The target is an HTH luxR-type domain-containing protein from an unclassified Mesorhizobium.

Target sequence: MLFAQSTIFGANGCGAETMERPPIEEIPNLSTRERECILWTARGKSSWEMGKILNISENTVNFHMKNVMRKLGAGSRTVAAIKAVSFGILELEEVVTATELSSGDD

Starting nanobody, numbered sequentially along the chain: QVQLQESGGGLVQPGGSLRLSCAASGSISSIAAMGWYRQPPGKQREWVATIDSEGNTDYADSVKGRFAISRDNAKNTVYLQMNDLKPEDTAVYYCNADSKRGESWGQGTQVTVSS

This is the structural model for those sequences.
């Protein structure tokens, strides 16, 4: 878990054996709401949808997402979600599994 | 539940200043962000400013550089310093708190900017 970052990307591809997760003090501290917002963003939800899910206003969702993007150094929500997984803030399984939930008992 | 009490509204001339206060009580440990909205006469409520527990702030473009939101954690109070007030700032100002159980709203305080 501590070394989940980049092992897949750099492992034996071109000799990038320094692909470690940043030290814990360099991992941005997201608030509980910020983590919830980036998780639902990674699952493909709009700010309006997240507001309904989290029972907060769309404006407050946008505020949290702006902070998340700043803390992660991301220029887009997509990059923010990727970085959140890379830093170990989100687990890839919790994002990918939820994205595939439309495959219920059809 | 979170209860919000606004104060500090009033009548002021253009170019003047007011400071609004919003005291939060009740289940305040769950508050993630607080902010101010306003409802001008005959118009829909619009967002003004937001502050979180870490001190991050954001503002509507119409008030940037004139309004400043701040907080006093010891008093569980959020302030809106309004400078260089204009007639278009006339509105009922509402405090808002975002918590895990949803939004809470105050009853509003009237701000009137008139010559």
């Amino acid at each position: 878990m501590l070394f989940a970052q980049s092992t897949i990307f750099g492992a034996n591809g071109c000799g990038a054996e320094t692909m470690e997760r940043p030290p814990i003090e360099e991992i941005p501290n997201l608030s509980t709401r910020e983590r919830e917002c980036i998780l639902w963003t990674a699952r493909g939800k709009s700010s309006w949808e997240m507001g309904k899910i989290l029972n907060i206003s769309e404006n407050t969702v946008n505020f949290h997402m702006k902070n998340v993007m700043r803390k992660l150094g991301a220029g887009s929500r997509t990059v923010a979600a990727i970085k959140a997984v890379s830093f170990g803030i989100l687990e890839l399984e919790e994002v990918v599994t939820a994205t595939e939930l439309s495959s219920g008992d059809d | 539940q979170v209860q919000l009490q606004e104060s500090g509204g009033g009548l002021v001339q253009p170019g003047g200043s007011l400071r609004l206060s919003c005291a939060a009580s009740g289940s305040i440990s769950s508050i993630a962000a607080m902010g101010w909205y306003r409802q001008p006469p005959g118009k829909q409520r619009e967002w003004v400013a937001t502050i979180d527990s870490e001190g991050n702030t954001d503002y509507a473009d119409s008030v940037k550089g004139r309004f400043a939101i701040s907080r006093d954690n010891a008093k569980n109070t959020v302030y809106l310093q309004m400078n260089d007030l204009k007639p278009e700032d006339t509105a009922v100002y509402y405090c808002n708190a975002d918590s895990k159980r949803g939004e809470s709203w105050g009853q509003g305080t009237q701000v009137t900017v008139s010559s």

Every structure and effect on binding described here comes from computation, with no experimental measurement behind it.

Q: What happens when the nanobody's CDR3 takes Asp98 to Tyr and Gly102 to Ser?

A: Predicted binding is much weaker. Asp98 originally rests against target Ile56 and Thr60, while Gly102 grazes target Asn55. The variant cannot be placed reliably, so its contacts are unknown, and the starting design remains the current lead.

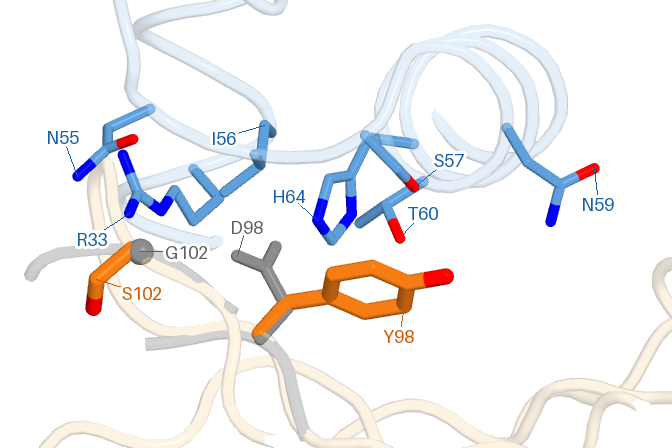
Asp98 to Tyr and Gly102 to Ser are overlaid on the earlier pose near target Asn55, Ile56 and Thr60, with old side chains gray, new ones orange and target residues blue. Each close-up shows one of several predicted models, with close polar atoms joined by dashes; the text follows the consensus of the predictions, so the two can differ.

Q: How does Ala33 to Glu in CDR1 fare with Glu54 to Tyr and Asp58 to Gln in CDR2?

A: The variant is far inferior by the score, and its position is uncertain. It gives up two salt bridges, Glu54 with target Lys71 and Asp58 with target Lys66, and enlarges a residue beside target Thr60. Any of these could contribute.

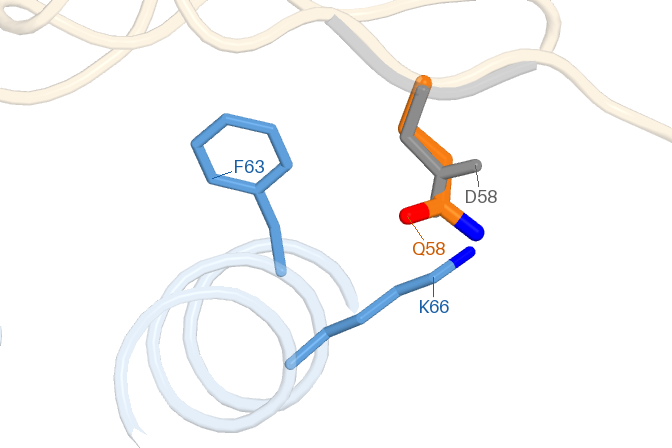
Asp58 to Gln is overlaid on the earlier pose beside target Phe63 and Lys66.

Q: What about Asp58 to Ile, Asp98 to Asn and Gly102 to Leu?

A: This is a large predicted loss, with no dependable binding arrangement. Isoleucine cannot replace the salt bridge to target Lys66, but its effect cannot be separated from those of the two CDR3 changes.

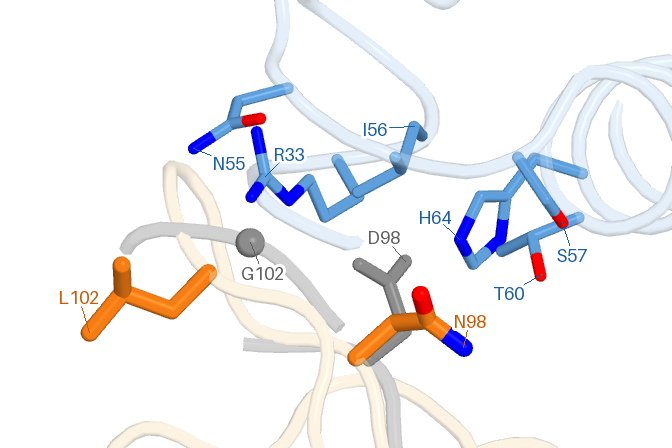
Asp98 to Asn and Gly102 to Leu appear on the earlier pose near target Asn55, Ile56 and Thr60.

Q: What follows from Thr50 to Ser in CDR2, together with Asp58 to Asn and Asp98 to Ile?

A: The result is a poorer predicted binder that cannot be placed with confidence. Thr50 and Asp58 both lie against target Phe63 in the current lead. Serine offers that ring less surface, and the other changes each remove a negative charge.

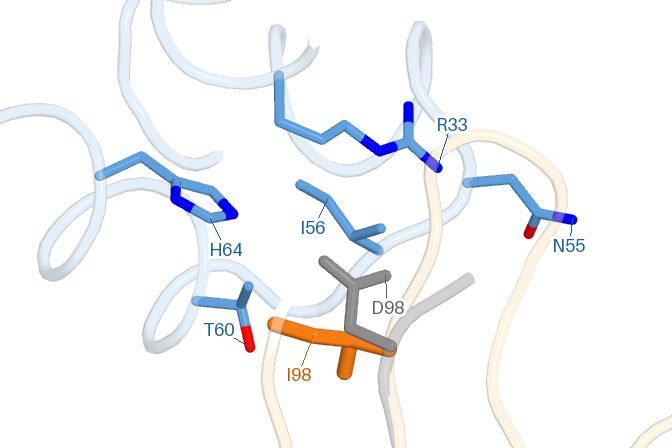
Asp98 to Ile is set on the earlier pose among target Arg33, Ile56, Thr60 and His64.

Q: How do Thr50 to Trp, Asp98 to Thr and Gly102 to Ser compare with the current lead?

A: Together they are predicted to weaken binding greatly. Tryptophan may be too bulky where Thr50 meets target Phe63, though with three changes and no trustworthy model of the complex, that is only a guess.

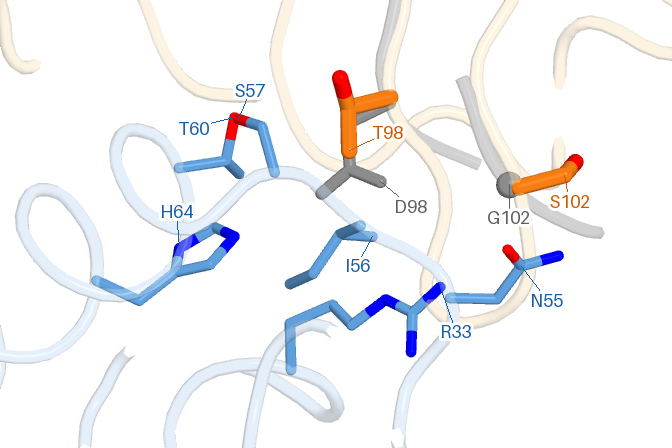
Asp98 to Thr and Gly102 to Ser are laid over the earlier pose near target Asn55, Ile56 and Thr60.

Q: What does Asn96 to Val in CDR3 do by itself?

A: It brings a large predicted loss and leaves the nanobody's placement uncertain. Asn96 has no consistent contact with the target, so contacts do not explain this. It may help shape the loop.

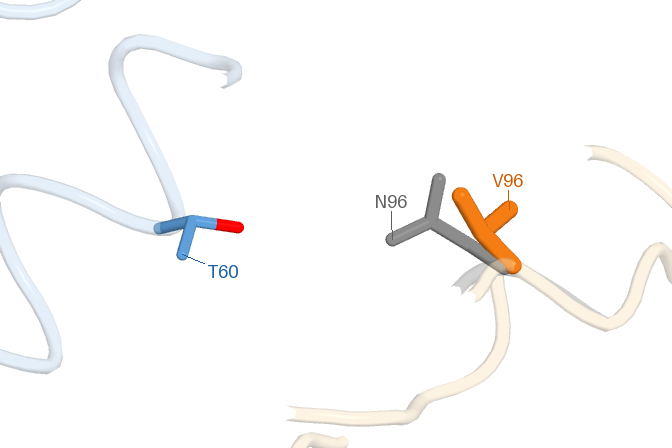
Asn96 to Val is shown on the earlier pose with target Thr60.

Q: What is the effect of Ala32 to Val, Asp52 to Thr and Gly102 to Pro, one in each CDR?

A: Predicted binding is far weaker, and no reliable arrangement emerges. In the current lead, Ala32 meets target Arg33 and Asp52 meets target Phe63. Branched side chains may fit poorly there, or proline may distort CDR3.

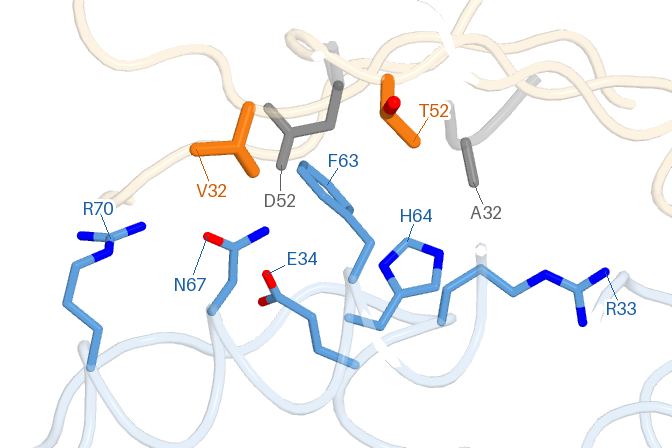
Asp52 to Thr and Ala32 to Val appear with target Arg33, Glu34 and Phe63.

Q: How does Thr57 to His in CDR2 fare?

A: This variant is superior by the score and becomes the current lead. Like threonine, His57 only brushes target Phe63. The new contacts arise elsewhere: framework Tyr37 hydrogen-bonds to target Ser57, and binder Asp98 gains a salt bridge to target Arg33 and a hydrogen bond to target His64. The benefit may therefore be indirect, through how the nanobody sits.

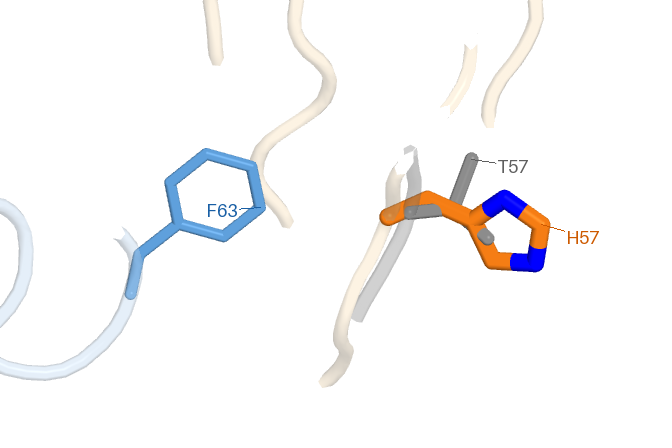
Thr57 to His is shown beside target Phe63.

Q: What comes of Ala32 to Ser in CDR1 with Arg101 to Ser in CDR3?

A: The pair is predicted to weaken binding. Ser32 still lies against target Arg33, but position 101 loses its backbone hydrogen bond to target Asn55. That may outweigh the relief of binder Glu54 no longer sitting near the like-charged target Glu34. A backbone bond needs no particular side chain, however, so serine itself need not be at fault.

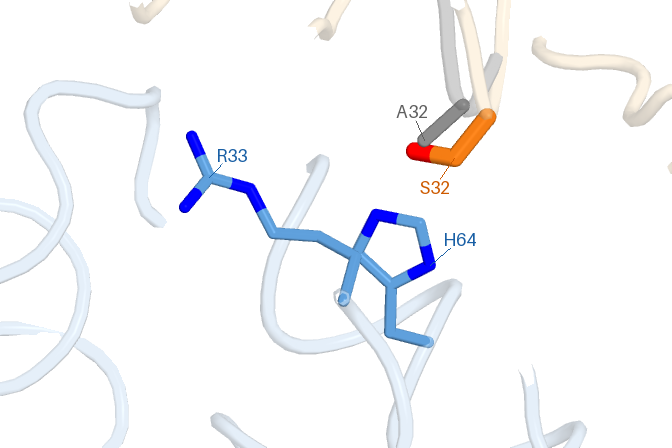
Ala32 to Ser appears with target Arg33 and His64.

Q: And Arg101 to Ser combined with Asp52 to Asn and Asn56 to Asp in CDR2?

A: This is a predicted gain, and all three changes enter the current lead. Asn52 stays against target Phe63, losing a hydrogen bond to target Asn67 but also a negative charge near target Glu34. Asp56 turns a hydrogen bond with target Arg70 into a salt bridge, though it too lies near Glu34. Here Ser101 keeps the backbone bond to target Asn55. Moving the charge toward Arg70 plausibly helps, but no change is tested alone.

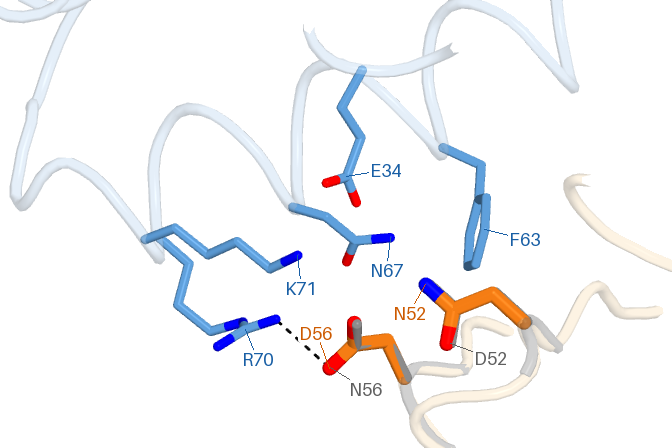
Asn56 to Asp and Asp52 to Asn are drawn with target Glu34, Phe63, Asn67 and Arg70.

Q: What does Gly102 to Asp do in CDR3?

A: It makes a poorer predicted binder. Glycine lightly touches target Arg33, Leu54, Asn55 and Ile56, whereas aspartate reaches only Asn55. Having no side chain may let the loop lie closer to this stretch.

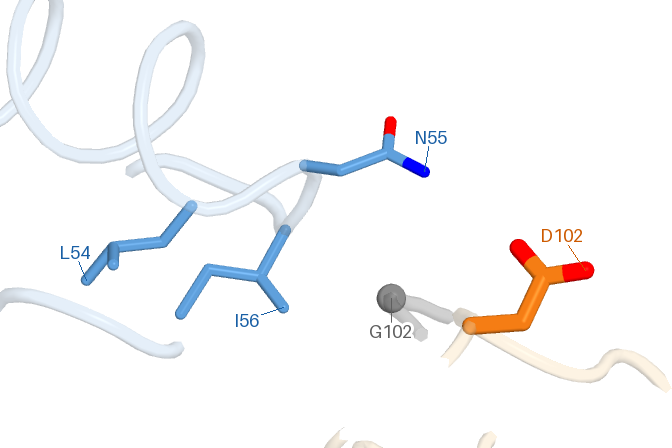
Gly102 to Asp is shown near target Leu54, Asn55 and Ile56.

Q: What about Asp98 to Ile on its own?

A: Predicted binding is much weaker, with no reliable placement. Isoleucine might suit the neighboring target Ile56, but it can form neither the salt bridge to target Arg33 nor the hydrogen bond to target His64. The site seems to need aspartate's polar chemistry, which may also bear on the earlier variants that replace it.

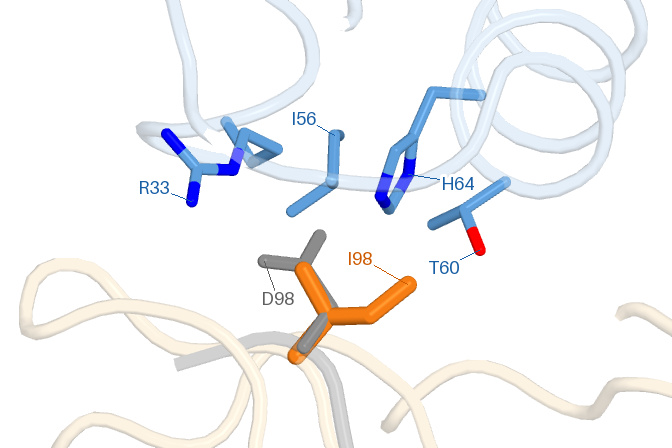
Asp98 to Ile is overlaid on the earlier pose with target Arg33, Ile56, Thr60 and His64.

Q: How does Lys100 to Glu in CDR3 compare?

A: Predicted binding is essentially unchanged, and the current lead keeps lysine. Either side chain only skims target Arg33, which may be why reversing the charge matters so little.

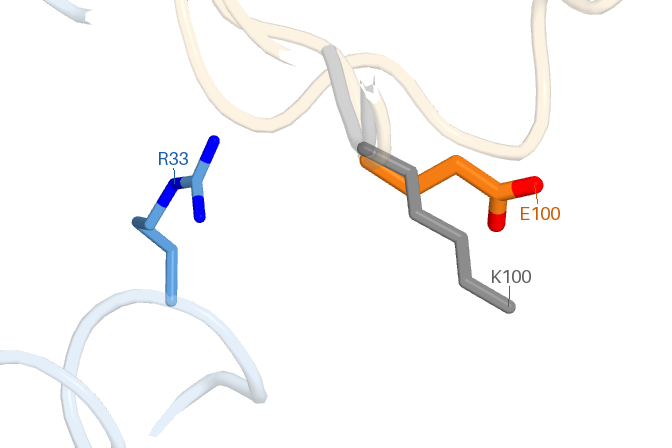
Lys100 to Glu appears beside target Arg33.

Q: What results from Ile51 to Met in CDR2, plus Asp98 to Gly and Ser99 to Asn in CDR3?

A: The variant is far inferior by the score, and its contacts cannot be established. In the current lead, Ile51 grazes target Phe63 and the Ser99 backbone hydrogen-bonds to target Arg33. Removing the Asp98 side chain is a likely cause, though the other changes may contribute.

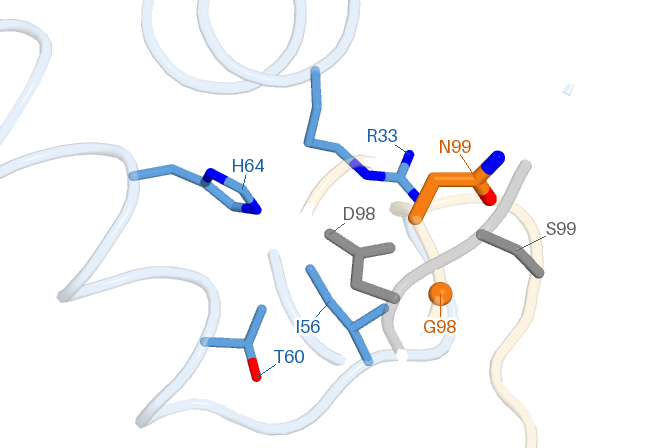
Asp98 to Gly and Ser99 to Asn are set on the earlier pose near target Arg33, Thr60 and His64.

Q: What happens with Ala32 to Val and Ile51 to Val?

A: The predicted loss is large. Val32 still meets target Arg33, and Val51 still brushes target Phe63. Elsewhere, binder Ala33 loses its packing against Phe63, and binder Lys64 comes near the like-charged target Lys66, suggesting an unfavorable shift in fit.

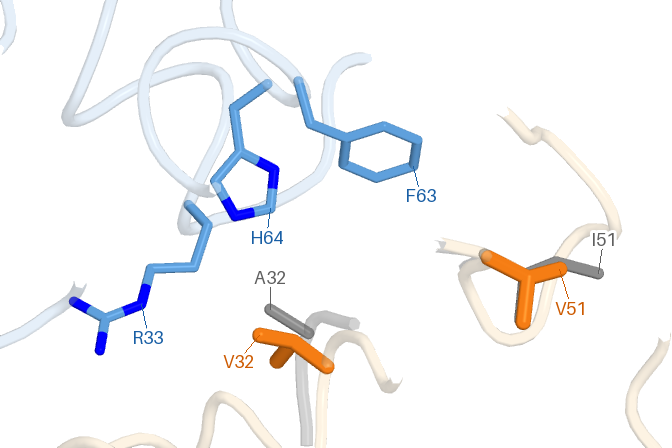
Ala32 to Val and Ile51 to Val are drawn with target Arg33, Phe63 and His64.

Q: What do Asn52 to Gln and Asp56 to Glu do in CDR2?

A: They give a far poorer predicted binder whose placement is uncertain. In the current lead, Asn52 lies against target Phe63, while Asp56 meets target Asn67 and forms a salt bridge with target Arg70. Each change keeps the chemistry but adds a carbon, so length probably matters at one or both positions.

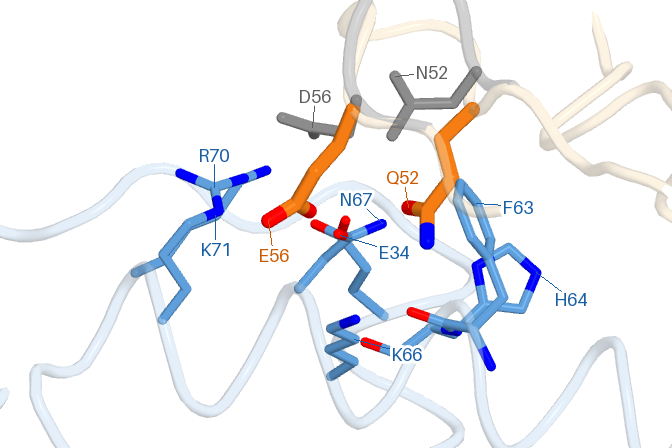
Asp56 to Glu and Asn52 to Gln are overlaid on the earlier pose with target Glu34, Phe63, Asn67 and Arg70.

Q: How does Ala32 to Ser fare alongside Lys100 to Glu?

A: The pair is predicted to strengthen binding, and both changes are kept. Ser32 rests against target Arg33 and Glu100 skims it, as their predecessors do, while binder Glu103 gains a hydrogen bond to target Thr60. Since Glu100 alone makes little difference, Ser32 probably contributes, though its earlier appearance in a predicted loss suggests that context matters.

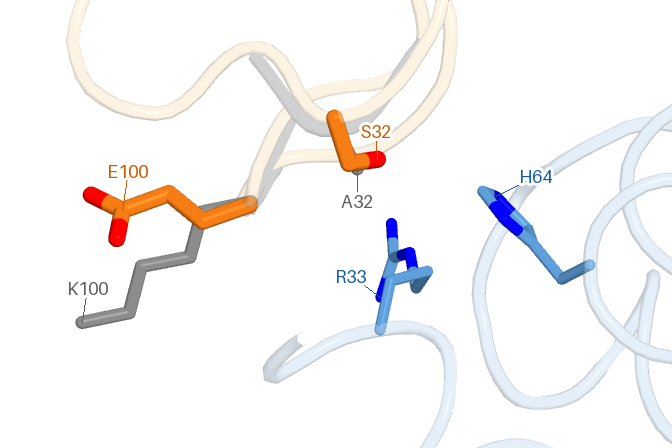
Ala32 to Ser and Lys100 to Glu are shown with target Arg33 and His64.

This last variant is the best overall, far superior to the starting design by the score and with a confidently modelled interface. It carries Ala32 to Ser, Asp52 to Asn, Asn56 to Asp, Thr57 to His, Lys100 to Glu and Arg101 to Ser.

Final nanobody: QVQLQESGGGLVQPGGSLRLSCAASGSISSISAMGWYRQPPGKQREWVATINSEGDHDYADSVKGRFAISRDNAKNTVYLQMNDLKPEDTAVYYCNADSESGESWGQGTQVTVSS

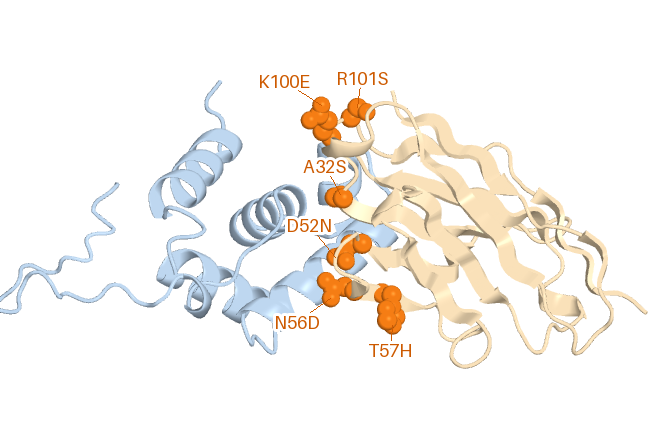
The whole final complex shows the target in pale blue and the binder in pale orange, with side chains that differ from the start as orange spheres.

The predictions favor a binder that meets this target's basic residues with well-placed acids. Binder Asp98 has the clearest support, pairing with target Arg33 and His64, and every variant that replaces it is a predicted loss. In CDR2, Glu54, Asp56 and Asp58 form salt bridges with target Lys71, Arg70 and Lys66, respectively. Compact side chains, binder Ala33, Thr50 and a neutral Asn52, surround target Phe63, and binder His57 seems to help indirectly.

They also favor a small residue at binder position 32, against target Arg33, and glycine at 102. Nearby, the backbones of binder Ser99 and Ser101 bond to target Arg33 and Asn55, and binder Glu103 hydrogen-bonds to target Asn55, Ser57 and Thr60. Framework Tyr37 and Trp47 complete the interface at target Ser57 and Asn59.

The predictions argue against replacing binder Asp98 or Gly102, and against valine at 96 despite Asn96's lack of steady contacts. Less certainly, because these changes only come in combination, they disfavor valine at 32, longer side chains at 52 and 56, and losing the acid at 58.